# Changing a minibinder against Malassezia ROT1

The target is protein ROT1 from the yeast Malassezia, and the sequence shown may be just one domain of it. The site centres on an exposed strand rich in tyrosine, with loops and a short helix nearby.

Target sequence: MGQVWACLLSLLLFVSTVRAQNKPYSGVADTLIEGTWSSGTGAVTTGPEFYNLVNNTFNVPSVPGQAYSFHMINKTHGYWEQALYIIQSNGTRPLGCYTAQLIWQHGNYTIFPDTSIRLDPFTADGRMQLLDTCGTNPNKIYYYSQSEVMKGYDITTYIHYNEPTYKLQLYQFDGQLKPPMYLRYKPPQMMPTQGLHMIMYGLM

Starting 70-residue minibinder: DLREKYEKAEKELKKLMKSLGDKPKIKENIQQLIDNFDGPIIMPIDEDETKEDREILIKALKILDKYRNQ

At the start, binder residues Ile41, Met43 and Ile45 form backbone hydrogen bonds with the target's Ser145, Tyr143 and Ile141, respectively. The binder's third helix lies against the target's Thr123, Ala124, Tyr143 and His197.

Every structure and outcome here comes from computation, not from experiment. Each candidate carries one or more changes to the incumbent, the best design so far, and is compared with it.

## E49F

With E49F, the modelled interface deteriorates. Glu49, in a binder loop, hydrogen-bonds to target Tyr143, whereas phenylalanine cannot and finds no lasting contact. The binder shifts toward target Tyr201 and Leu203, but the contacts gained there apparently do not compensate.

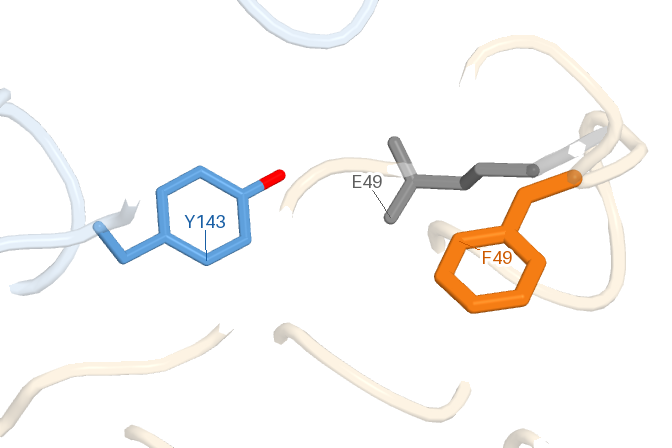
E49F beside target Tyr143, with the old side chain gray, the new one orange and target residues blue. Throughout, dashed lines are the polar contacts of just the one model drawn; the discussion ignores those that don't recur across predictions.

## I41Y

I41Y underperforms badly in silico. The binder's strand keeps its backbone bond to target Ser145, but the new ring leans on target Tyr143, which loses contact with binder Met43 and Leu61. The tyrosine may disturb the packing of its neighbours.

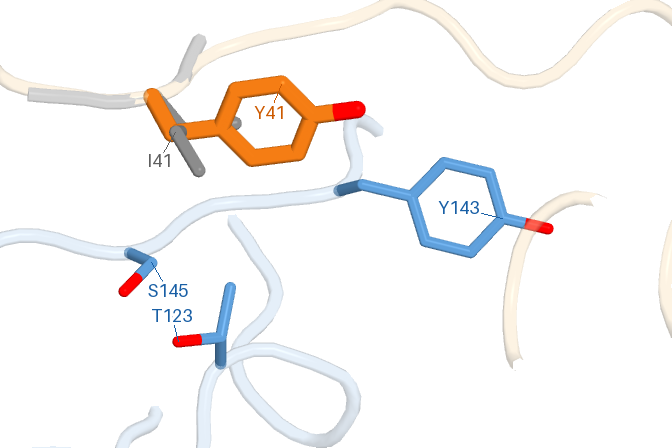
I41Y with target Thr123, Tyr143 and Ser145.

## R54V + D65S + N69R

R54V + D65S + N69R is predicted to be very harmful, and the model cannot place the binder reliably. In the incumbent's third helix, Arg54 and Asn69 only graze the target, while Asp65 hydrogen-bonds to target Thr123. Losing that carboxylate is one possible cause, but none of the changes is isolated.

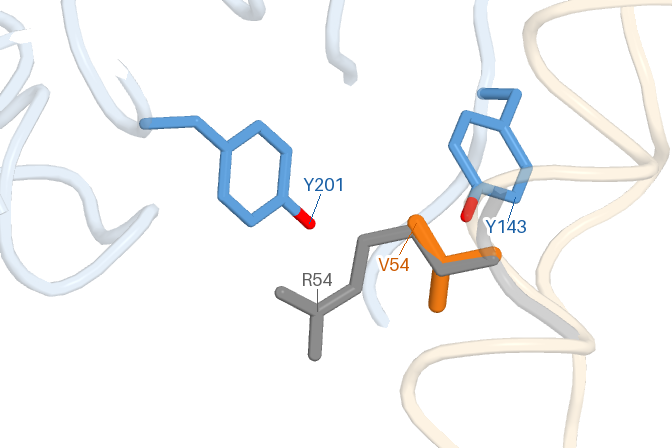
R54V near target Tyr143 and Tyr201, with the candidate laid onto the incumbent's pose.

## D65E

The modelled interface improves with D65E, which becomes the incumbent. Aspartate touches and hydrogen-bonds to target Thr123. Glutamate, one carbon longer, bonds to that residue's backbone and also reaches target Phe122. The added reach probably suits this loop, although binder Lys62 loses its packing against target His197.

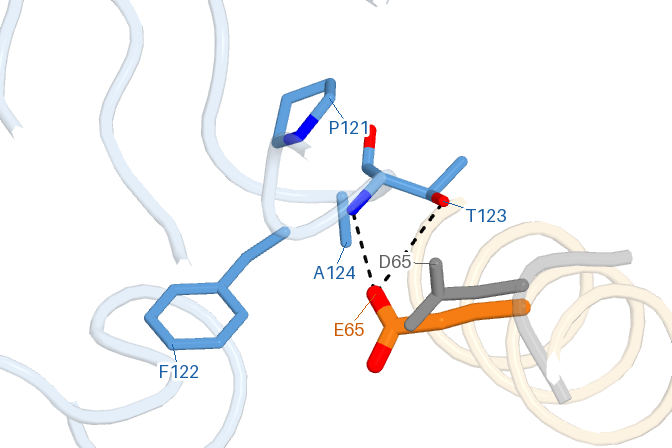
D65E with target Pro121, Phe122, Thr123 and Ala124.

## I41F

I41F causes the modelled interface to deteriorate sharply. Phenylalanine keeps the contacts with target Ser145 and adds one with Tyr143, but binder Glu65 loses its bond to the target's Thr123 backbone. Since this ring has no hydroxyl, shape seems a likelier problem than polarity for both aromatics.

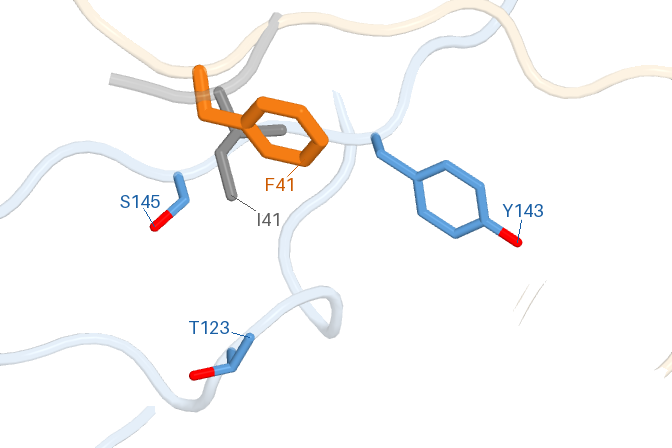
I41F with target Thr123, Tyr143 and Ser145.

## P44I + R54I + E65F

The candidate P44I + R54I + E65F falls far behind in silico and adopts a different pose. Position 44 leaves target Tyr142, position 54 trades a hydrogen bond with target Tyr201 for contact with Met200, and position 65 moves from target Phe122 and Thr123 to Pro48 and Gln189. Removing two polar side chains may help unseat the binder.

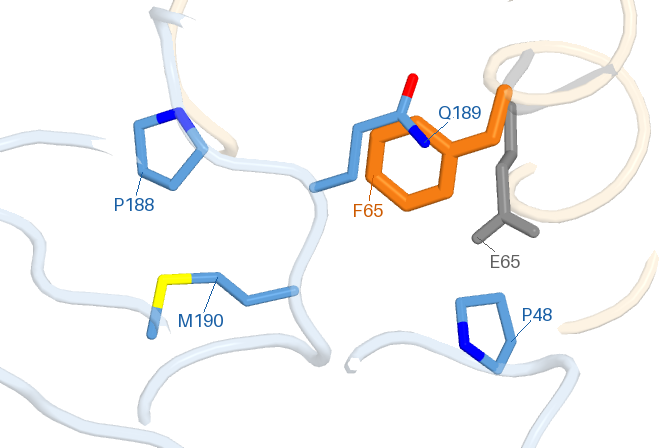
E65F near target Pro48, Pro188, Gln189 and Met190, with the old binder laid onto the new pose.

## I45E + E47G + R54E

Together, I45E + E47G + R54E are predicted to do considerable harm. Binder Glu45 gains a salt bridge with target Arg127 but loses isoleucine's contact with Tyr142, and binder Glu49 loses its bond to target Tyr143. Position 54 still bonds to target Tyr201, while position 47 has no stable contact either way. A new salt bridge does not guarantee a better design.

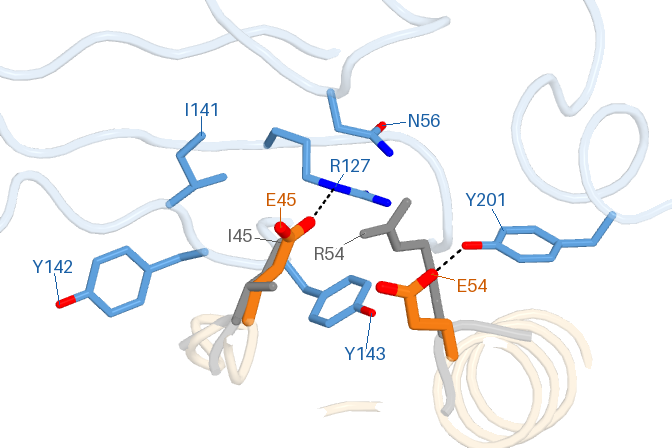
I45E and R54E with target Asn56, Arg127, Ile141, Tyr142, Tyr143 and Tyr201.

## I41G + M43I + I45V

I41G + M43I + I45V underperforms by a wide margin in silico. All three backbone bonds survive, but glycine has no side chain to rest against target Ser145. The pose shifts, separating binder Leu57 from target Tyr143 and Leu61 from Ala124, and breaking Glu65's hydrogen bond. Backbone pairing alone appears insufficient.

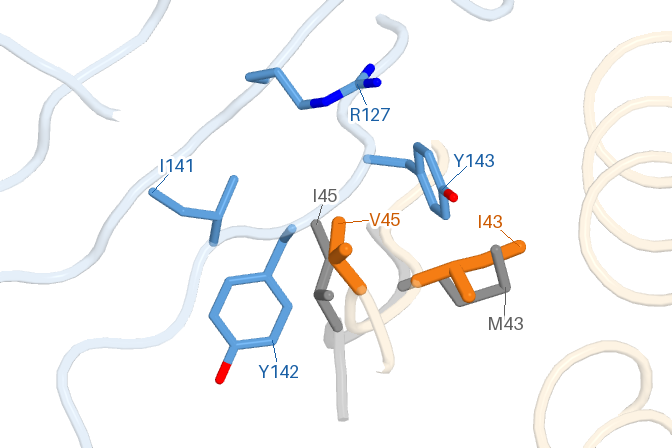
I45V and M43I with target Arg127, Ile141, Tyr142 and Tyr143.

## I45Y

Under I45Y, the modelled interface deteriorates greatly. Tyrosine retains isoleucine's contacts with target Ile141, Tyr142 and Tyr143 and adds a hydrogen bond to target Asn56. However, binder Leu57 comes away from Tyr143, suggesting that the ring is accommodated at the helix's expense.

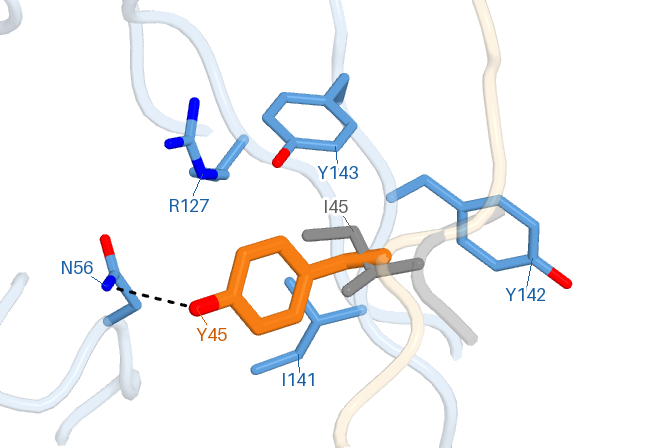
I45Y with target Asn56, Arg127, Ile141, Tyr142 and Tyr143.

## K62S

K62S outperforms the incumbent in silico and replaces it. Both side chains on the third helix touch target Met198, and binder Lys51 now meets target Tyr201. A small residue may let the binder's helix settle more comfortably against the target's helix.

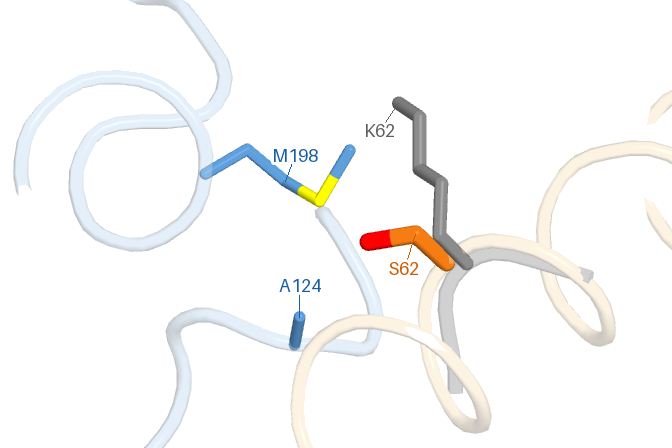
K62S with target Ala124 and Met198.

## E49Y + L64Q + E65N

The prediction for E49Y + L64Q + E65N is very harmful, with no dependable binding arrangement. Binder Leu64 only brushes target Thr123, but Glu49 and Glu65 hydrogen-bond to target Tyr143 and Thr123. Replacing both glutamates plausibly costs the binder two anchors.

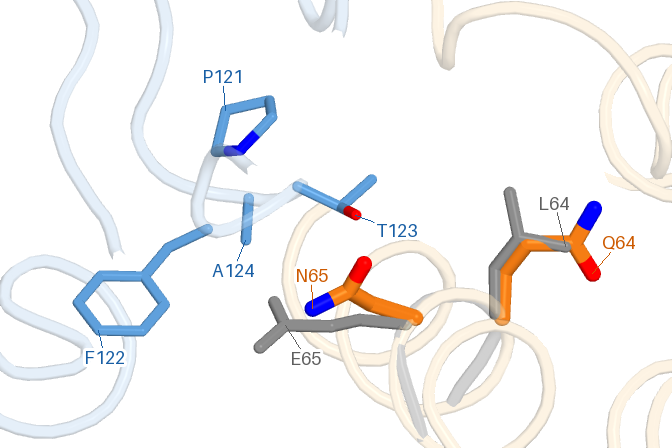
E65N and L64Q near target Pro121, Phe122, Thr123 and Ala124, with the candidate laid onto the incumbent's pose.

## P40S

P40S is predicted to be harmless but no real help, so the incumbent stays. Proline, just before the binder's strand, skims target Ser145 and Gln146, while serine hydrogen-bonds to Gln146. A bond at the rim may gain little because water competes for both partners.

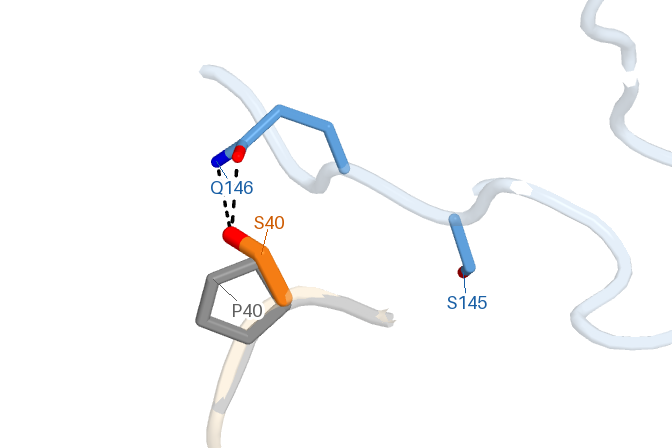
P40S with target Ser145 and Gln146.

## P40S + M43Y + E55V

With P40S + M43Y + E55V, the modelled interface deteriorates markedly. Binder Ser40 makes only glancing contact, and Tyr43 keeps methionine's contacts with target Tyr143. Val55 still touches target Tyr201 and adds Leu203, but binder Ile58 loses Tyr201. Because P40S alone is neutral, suspicion falls on the other two changes.

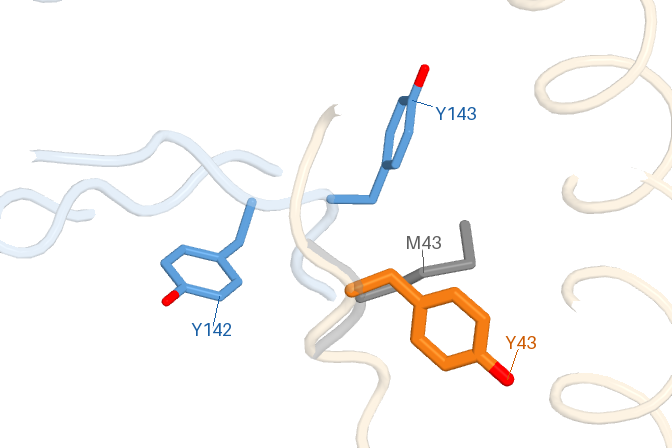
M43Y with target Tyr142 and Tyr143.

## K51R

K51R performs on a par with the incumbent in silico and is not adopted. Lysine and arginine, both long and positive, rest against target Tyr201 from the third helix, so the exchange alters little.

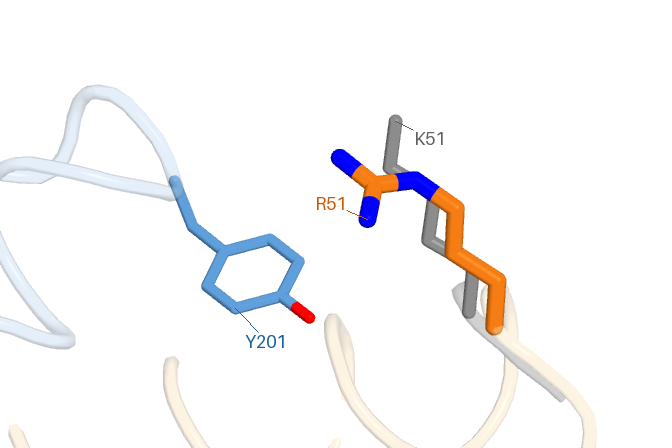
K51R with target Tyr201.

## L57R

L57R is predicted to be highly harmful. Both leucine and arginine touch target Tyr143, so the contacts do not explain the result. One possibility is the cost of shielding a charge from water where the binder's helix covers that ring.

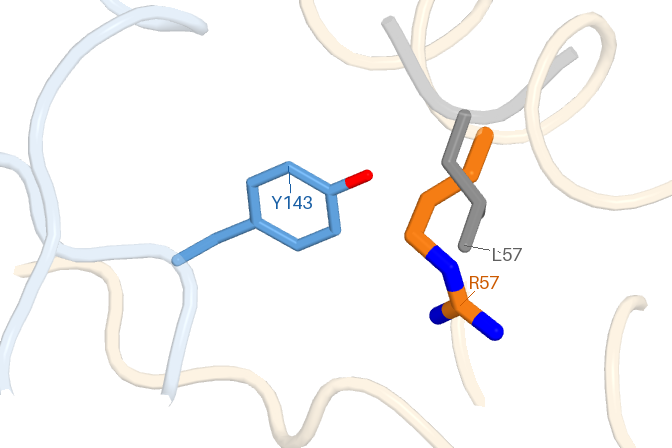
L57R with target Tyr143.

## I41M

I41M underperforms severely in silico. Methionine preserves the contacts with target Ser145, yet the pose shifts and binder Leu57 and Leu61 both leave target Tyr143. As with the aromatics, the damage appears elsewhere, suggesting that isoleucine's compact, branched shape supports the surrounding packing.

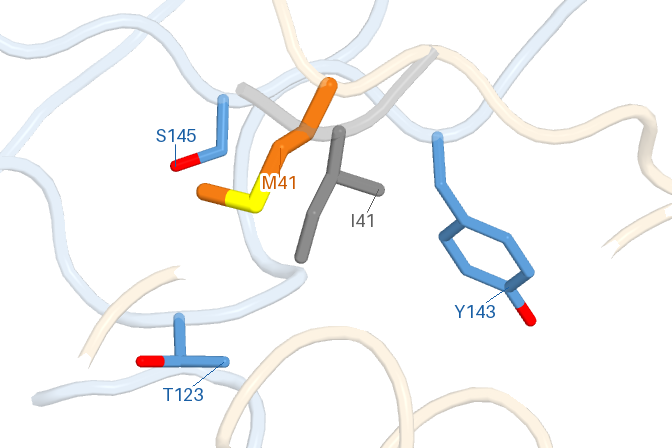
I41M with target Thr123, Tyr143 and Ser145.

## K51E + E55K + L57I

K51E + E55K + L57I is predicted to be helpful and becomes the incumbent. Binder positions 51 and 55 swap charges while still touching target Tyr201, and position 57 remains hydrophobic against target Tyr143. The unchanged partners leave the gain unexplained, and no single change can take the credit.

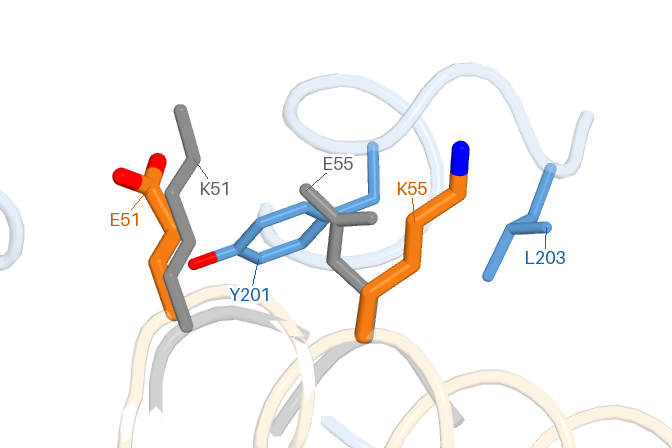
E55K and K51E with target Tyr201 and Leu203.

## P44D

The modelled interface deteriorates with P44D, and the incumbent stays. Either residue in the binder's strand touches target Tyr142. Proline's rigid, nonpolar ring probably suits the tyrosine better than a carboxylate does.

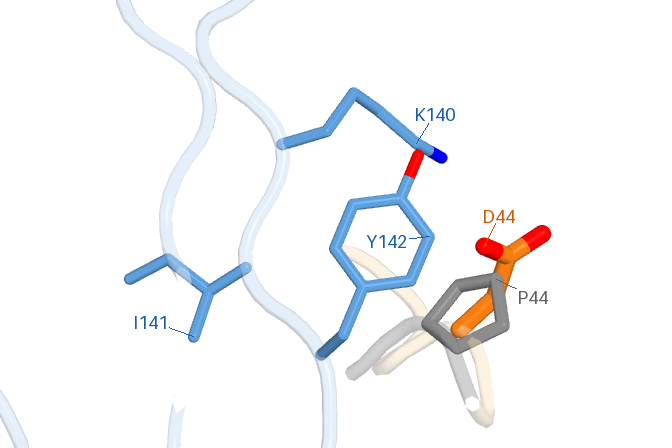
P44D with target Lys140, Ile141 and Tyr142.

## The resulting design

The best design carries K51E + E55K + L57I + K62S + D65E. It far outperforms the starting binder in silico, and its interface is predicted with confidence.

Final sequence: DLREKYEKAEKELKKLMKSLGDKPKIKENIQQLIDNFDGPIIMPIDEDETEEDRKIIIKALSILEKYRNQ

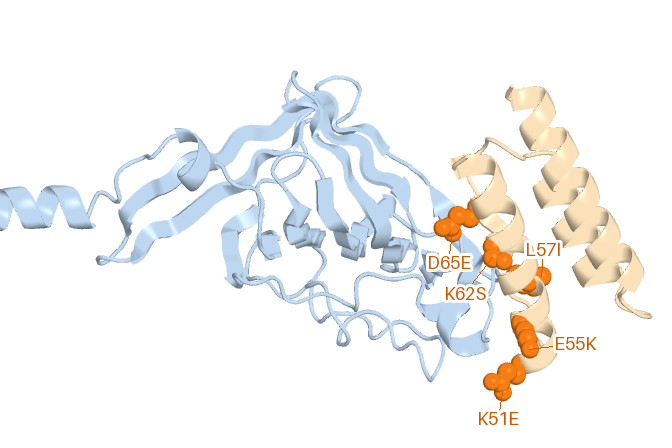
The whole final complex, with the target pale blue, the binder pale orange and side chains that differ from the start as orange spheres.

## What this target wants from a binder

The predictions favor a binder strand paired with the target's Ile141, Tyr143 and Ser145 through Ile45, Met43 and Ile41. Isoleucine is preferred to every alternative tried at 41 and 45, and proline at 44 suits target Tyr142. Around target Tyr143, they favor hydrophobic residues at binder positions 57 and 61, with Glu49 supplying a hydrogen bond.

Along the third helix, the favored design sets Glu51, Arg54 and Lys55 against target Tyr201, with Arg54 hydrogen-bonding to it. Binder Ile58 bridges target Ala124 and the helix bearing His197, Met198 and Tyr201. A small serine at 62 suits target Met198, and glutamate at 65 reaches the target's Thr123 backbone. Positions 40 and 51 show some tolerance.

The predictions argue against aromatics at binder positions 41, 45 and 49, methionine at 41, arginine at 57 and aspartate at 44. They also discourage gaining a new contact at the cost of the existing packing around target Tyr143.